User: A lone tryptophan lines the pocket of my target, FK506-binding protein 2 from Candida glabrata. How does my nanobody sit there?

Target: SKSKSDGLKFEITKKIPISKCKLKALPGDMVSVHYTGSLAENGKVFDSSLRRNEPIQFKLGAGQVIAGWEQGITGMCLGEKRTLHIPPELAYGSRGAGGVIPPNAVLDFDVELVDIARN

Starting binder: EVQLVESGGGLVQPGGSLRLSCAASGFLDDFSYMAWYRQAPGKGRELVAGIDIDGDTNYADSVKGRFTISRDNAKNTLYLQMNSLRPEDTAVYYCAALKYVVLRPDVEPDYWGQGTLVTVSS

A model of the two together, with the target as the first chain:
């Protein structure tokens, strides 16, 4: 745990044994992720790919998602699940995001890495 | 492809009421958040009211108690009931929807309507 830091904290909630970890997510990969995002303050869910039964796909390391996701997903084994605890400076900071994310919000994400496409 | 089409704008006297509608071509349950924004002449676009998938609402301080956002999933329609209208409510009102919150560092609605003009004038 990085309890004395403002940085990302996470727990692995489904570990992939080393012998079964075929691929790890690296910058430059196109990754597909199932997720549920909630406000740490009150547990309110603000977004979930599971409601749509459709993972989000993005290029890791390209600035397409918040910094906490880039840090928390890099190094995941294919099939791994994590809970990410993202401080506001790695998310939406003091400005928040319209009416969805309040200022200075700590965000919790349950994430599952469901695909890696590497060329 | 999702399309959002606003209607119900017009000219109204101070103290009057209008109900704006936003018809969506897709299912409203696909969006994490839907909202009404407005843009007065010479000003930036501002959030007026929002509603999330759970039905929880939020409002700009300037409209609390006067405006009510709601949705009807059976009709795929988002509404804004505007009561006790004031001249400062004059603006183009936009319906907007956000499918993915986490996609980008600066969360902006993914879909926008073309807007409907509301003019509050005596």

Reply: The structures and binding effects are all computed, not measured, and may be mistaken. Numbering runs sequentially along each chain, not by an antibody scheme.

The binder's CDR3 loop enters the pocket, setting Val102 against target Trp69, Ile66 and Phe109, and Val101 against target Phe46, Asp47, Val100 and Ile101. In CDR2, Asp52, Asp54 and Asp56 form salt bridges with target Lys44.

User: Is a variant with Tyr100 to Asp, Leu103 to Trp and Arg104 to Asn predicted to bind more strongly?

Reply: No, it appears to bind more weakly. The original CDR3 residues touch target Arg52, Ile56 and Gln64, respectively. The variant has no reliable placement to show what replaces those contacts, and the start remains the running best.

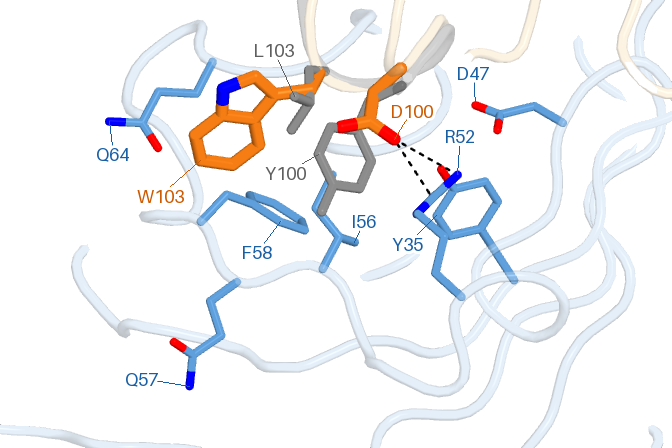
Leu103 to Trp and Tyr100 to Asp near target Arg52 and Ile56, with old side chains gray, new ones orange and target residues blue. Dashes in these pictures mark polar contacts in a single prediction; the text follows the consensus of the predictions, so the two can differ.

User: Would Asp30 to Ser, Ile53 to Leu and Lys99 to Arg be expected to raise or lower binding?

Reply: Lower it, most likely. Originally, Asp30 grazes target Arg52, Ile53 rests on target Arg51, and Lys99 pairs with target Glu54. The new pose is too uncertain to explain the predicted loss.

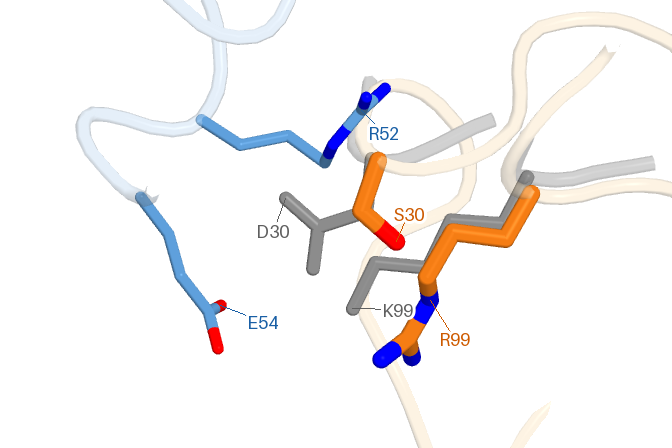
Lys99 to Arg and Asp30 to Ser near target Arg52 and Glu54.

User: Do Tyr100 to Trp, Leu103 to Arg and Arg104 to Ser weaken or strengthen modelled binding?

Reply: They strengthen predicted binding, giving a new running best. Where tyrosine meets only target Arg52, Trp100 also covers Tyr35, Glu54, Pro55 and Ile56. Arg103 still lies against target Ile56 and adds a hydrogen bond to the Gln57 backbone, while Ser104 retains the backbone bond to target Gln64. The broader ring plausibly helps, though this step doesn't isolate it.

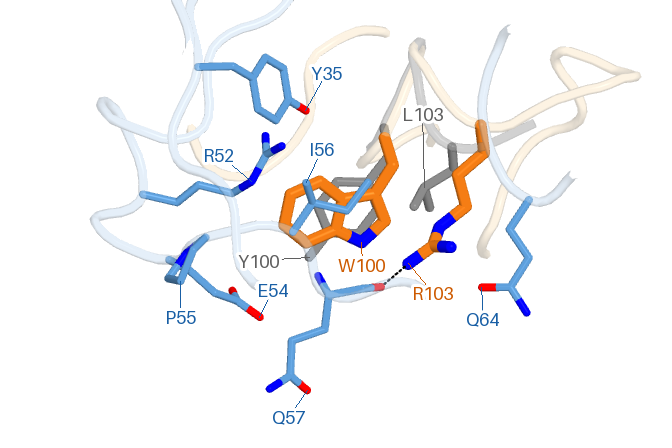
Tyr100 to Trp and Leu103 to Arg near target Tyr35, Arg52, Ile56 and Gln57.

User: I'm thinking about Asp106 to Pro with Val107 to Gly. Worth it?

Reply: Probably, yes. A gain is predicted, and both carry forward. Pro106 settles against target Tyr92, where aspartate has no lasting contact, while Gly107 largely gives up valine's packing on target Tyr92 and Ala97. Binder Leu47 also reaches target Gly98. Rigid proline beside flexible glycine may suit this bend of CDR3.

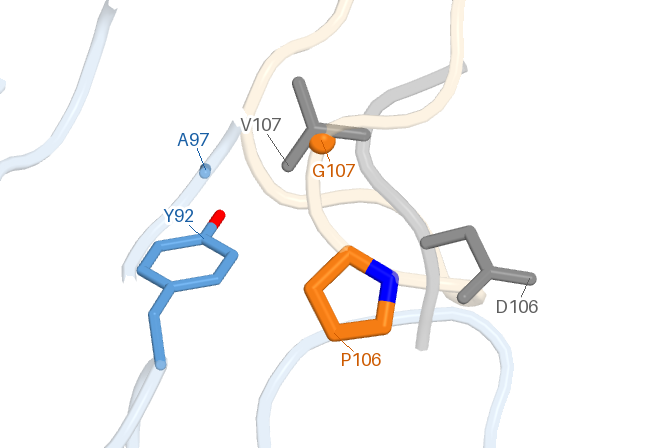
Val107 to Gly and Asp106 to Pro near target Tyr92 and Ala97.

User: What's the verdict on Pro106 to Leu?

Reply: Unfavourable, with weaker predicted binding. A backbone hydrogen bond to target Arg95 replaces the packing on Tyr92, and binder Ser104 loses its backbone bond to target Gln64. Proline stays; its shape may matter more than hydrophobicity.

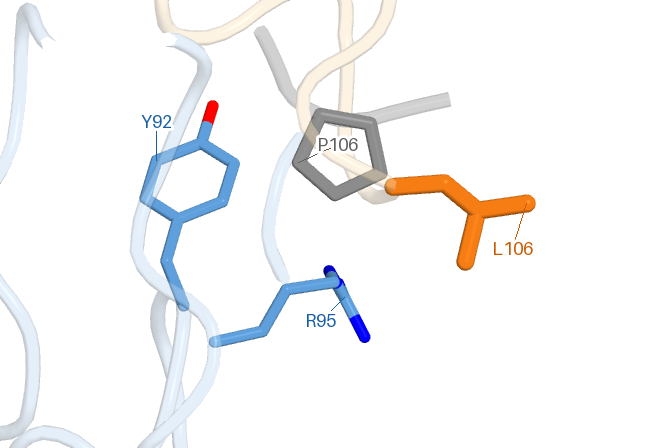
Pro106 to Leu near target Tyr92 and Arg95.

User: Is the Asp54 to Tyr variant predicted to bind more strongly?

Reply: No, it appears comparable, so aspartate stays. This CDR2 position trades a salt bridge with target Lys44 for packing on Lys44 and Val45 and a hydrogen bond to the Val45 backbone, apparently an even exchange.

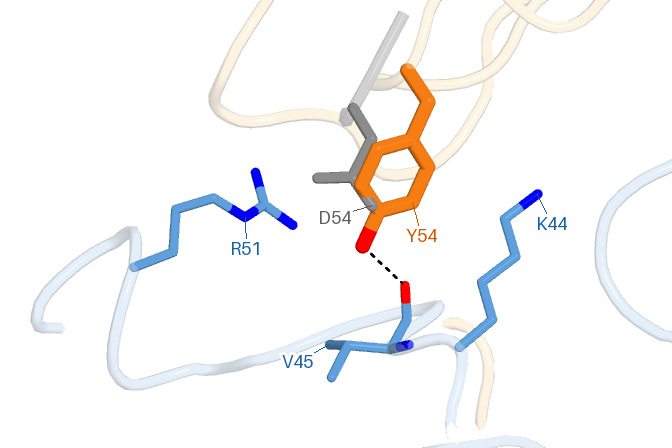
Asp54 to Tyr near target Lys44, Val45 and Arg51.

User: Would Asp29 to Ile be expected to raise or lower binding?

Reply: Raise it slightly, most likely, and it joins the running best. Neither residue holds on to the target, so the effect may be indirect. Within CDR1, Phe31 gains contact with target Arg51 and Arg52, while Asp30 and Ser32 let go of target Arg52 and Asp47, respectively.

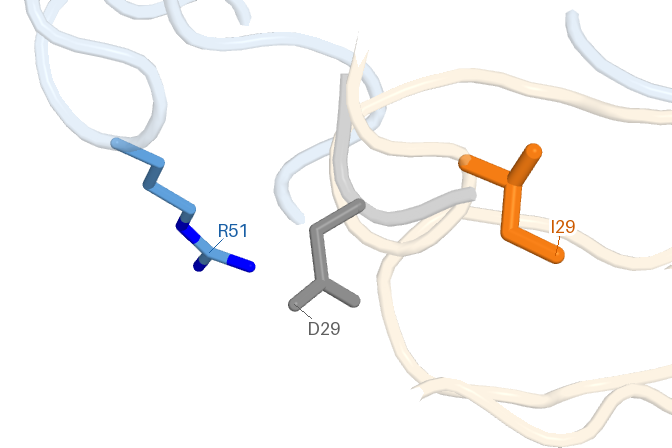
Asp29 to Ile with target Arg51.

User: Do Asp30 to Ser, Lys99 to Arg and Pro106 to Asp weaken or strengthen predicted binding?

Reply: They weaken it in the model and are dropped. Position 30 stays off the target, and Arg99 keeps the salt bridge to target Glu54 but loses lysine's packing on Arg52. Proline's contact with target Tyr92 also goes, so either loss could contribute.

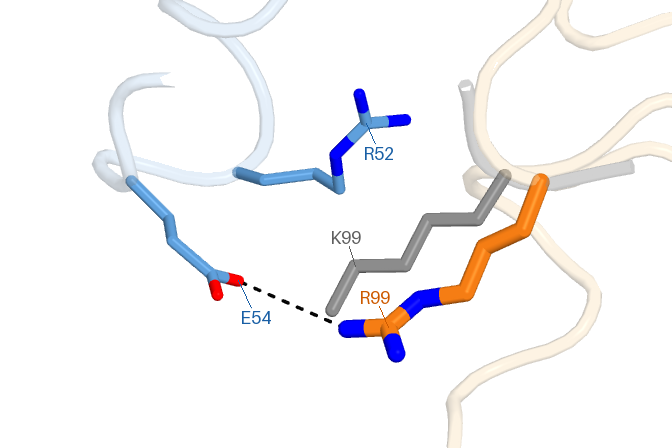
Lys99 to Arg near target Arg52 and Glu54.

User: Does Ser32 to His strengthen computed binding?

Reply: No, predicted binding stays about the same, and serine remains. Histidine adds contact with target Arg52, but its CDR1 neighbour Phe31 leaves target Arg51, perhaps cancelling the benefit.

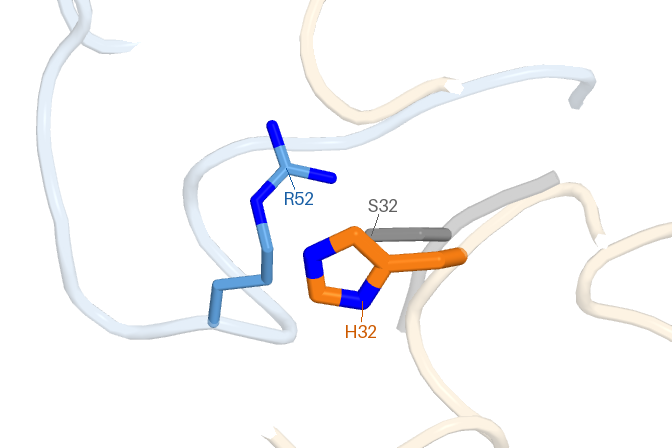
Ser32 to His near target Arg52.

User: Are Lys99 to Arg, Trp100 to Phe and Pro106 to Asp worth making together?

Reply: Probably not; binding is predicted to fall slightly. Phe100 keeps target Arg52 and Ile56 but misses Tyr35, Glu54 and Pro55. Positions 99 and 106 again lose their packing. New contacts from binder Tyr33 to target Gly98 may soften the cost.

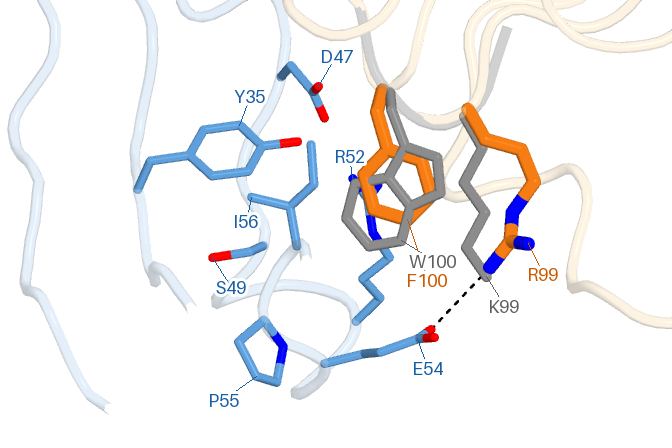
Trp100 to Phe and Lys99 to Arg near target Arg52, Glu54 and Ile56.

User: What's the verdict on Trp100 to Val?

Reply: Very unfavourable, with much weaker predicted binding. Of the target patch under tryptophan, valine reaches only Ile56, and binder Phe31 and Ile53 lose contacts too. A short, branched side chain seems unable to span this surface.

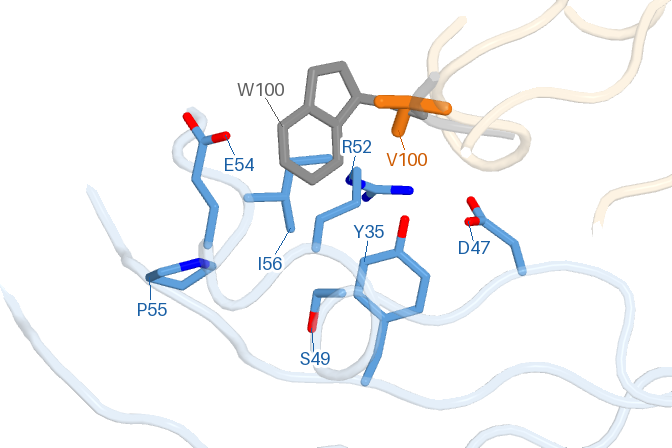
Trp100 to Val near target Tyr35, Arg52 and Ile56.

User: Is a variant with Ile53 to Arg and Arg103 to Leu predicted to bind more strongly?

Reply: No, it appears to bind far more weakly, with no dependable pose. In the running best, Ile53 nestles against target Phe46, Asp47 and Arg51, and Arg103 bonds to the target's Gln57 backbone. A positive charge beside target Arg51 could be repelled, but this step cannot separate the edits.

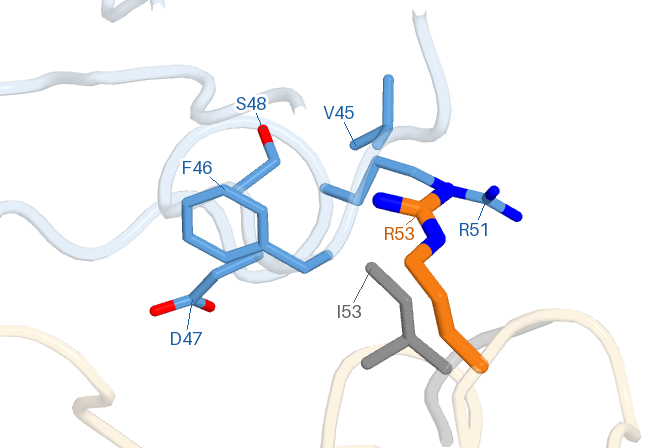
Ile53 to Arg near target Phe46, Asp47 and Arg51.

User: Relative to the running best, would Val102 to Tyr be expected to raise or lower binding?

Reply: Lower it sharply, most likely. Valine fits against target Ile66, Trp69 and Phe109, with backbone bonds to Ile66 and Tyr92. The variant cannot be placed confidently, but tyrosine is plausibly too large and polar for that hydrophobic recess.

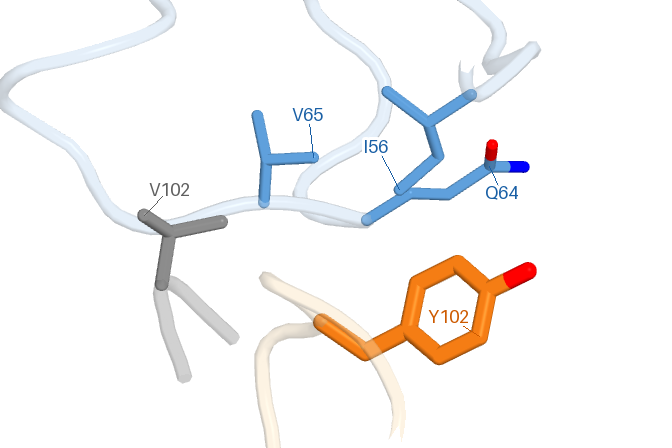
Val102 to Tyr near target Ile56, Gln64 and Val65, with the old binder laid onto the new pose.

User: Do Lys99 to Thr, Trp100 to Tyr and Ser104 to Gly weaken or strengthen modelled binding?

Reply: They greatly weaken predicted binding, leaving no trustworthy pose. Threonine cannot reproduce lysine's salt bridge to target Glu54, tyrosine offers less surface than tryptophan, and glycine may loosen the stretch bonded to target Gln64 and Val65. Any of these could contribute.

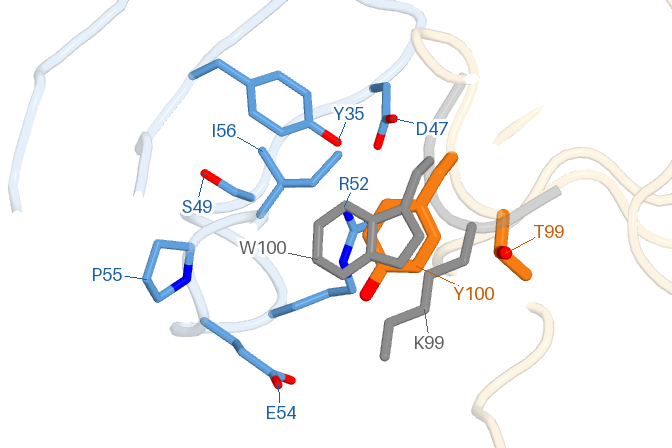
Trp100 to Tyr and Lys99 to Thr near target Arg52, Glu54 and Ile56.

User: Is Trp100 to Asp expected to strengthen binding?

Reply: No, computed binding gets weaker. Aspartate still touches target Ile56, hydrogen-bonds to Tyr35 and forms a salt bridge with Arg52, but sits near the like-charged Asp47. Those polar contacts apparently cannot replace the ring's broad coverage.

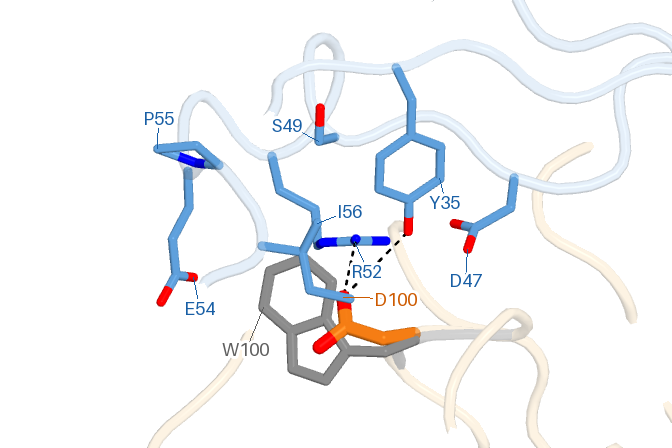
Trp100 to Asp near target Tyr35, Asp47 and Arg52.

User: How about Trp100 to Arg, Arg103 to Gln and Gly107 to Tyr? Worth it?

Reply: Probably not; binding is predicted to fall. Arg100 retains only target Ile56, and Gln103 loses arginine's contacts with target Ile56 and Gln57. Tyr107 adds packing on target Tyr92, Ala97 and Gly98, seemingly too little to compensate.

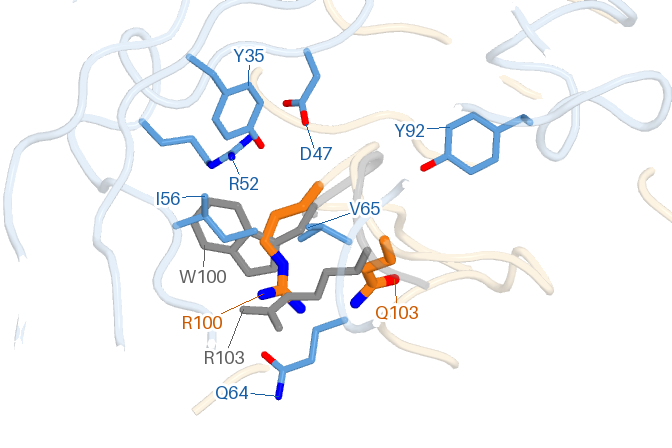
Trp100 to Arg and Arg103 to Gln near target Arg52, Ile56 and Tyr92.

User: What's the verdict on Asp110 to Asn?

Reply: Favourable: predicted binding improves, and the edit is kept. It removes a negative charge from CDR3, but neither residue steadily touches the target, so the contacts don't explain the gain.

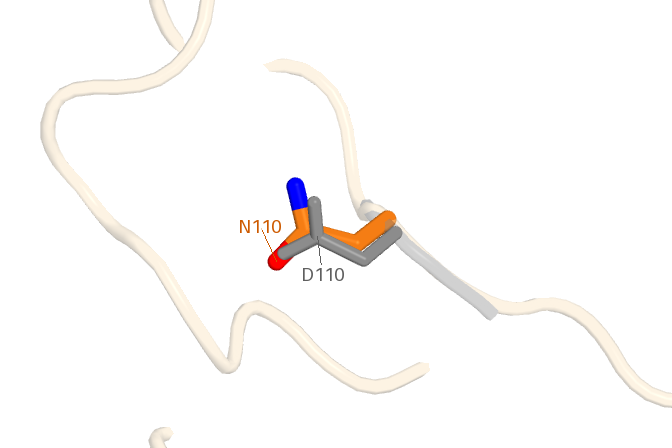
Asp110 to Asn, with no target residue close enough to draw.

User: Is the Leu28 to Ile variant predicted to bind more strongly?

Reply: No, it appears comparable, so leucine stays. Neither side chain engages the target from this CDR1 position, and added packing between binder Ser104 and target Val65 brings no evident benefit.

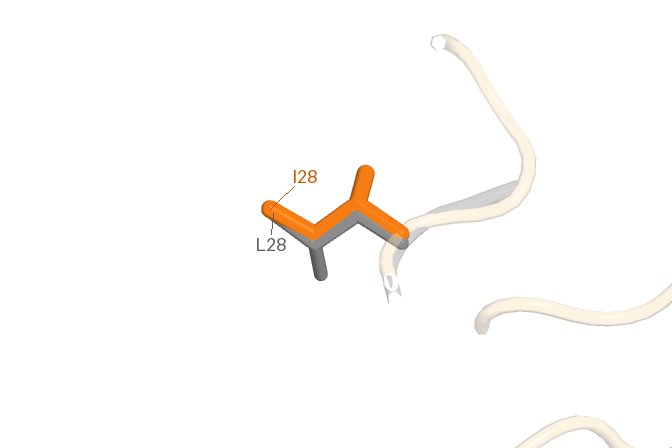
Leu28 to Ile, with no target residue near enough to show.

User: Which design comes out best overall?

Reply: The one carrying Asp29 to Ile, Tyr100 to Trp, Leu103 to Arg, Arg104 to Ser, Asp106 to Pro, Val107 to Gly and Asp110 to Asn. It is predicted to bind far better than the start, with moderate confidence in its interface.

Final binder: EVQLVESGGGLVQPGGSLRLSCAASGFLIDFSYMAWYRQAPGKGRELVAGIDIDGDTNYADSVKGRFTISRDNAKNTLYLQMNSLRPEDTAVYYCAALKWVVRSPPGEPNYWGQGTLVTVSS

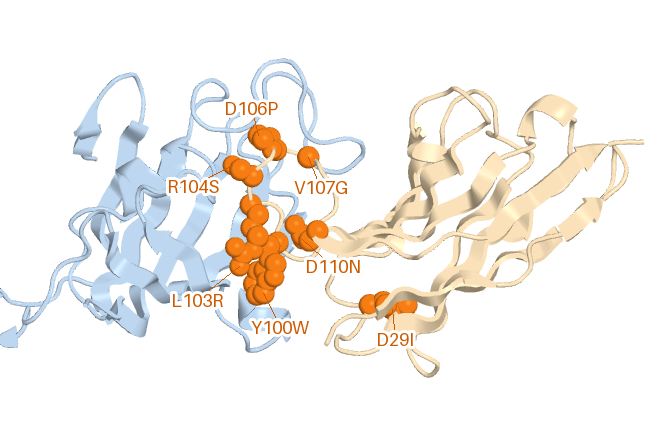
The final complex, target pale blue and binder pale orange, with side chains that differ from the start as orange spheres.

User: What does this target want from a binder?

Reply: The predictions favour a CDR3 that puts small hydrophobic side chains, Val101 and Val102, into the pocket and spreads a broad aromatic, Trp100, over target Tyr35, Arg52 and Ile56. Alongside them, Lys99 pairs with target Glu54, Arg103 and Ser104 hydrogen-bond to the target's backbone, and Pro106 rests on target Tyr92. At the rim, CDR2 aspartates complement target Lys44 and Arg51, while binder Phe31 and Ile53 supply nonpolar packing. Away from the contacts, binder position 110 does better with asparagine than aspartate.

The predictions argue against bulky tyrosine at binder position 102, small or charged residues at 100, and replacing Pro106. Arginine at 53 and substitutes for Lys99 also look risky, though that evidence comes only from combined edits.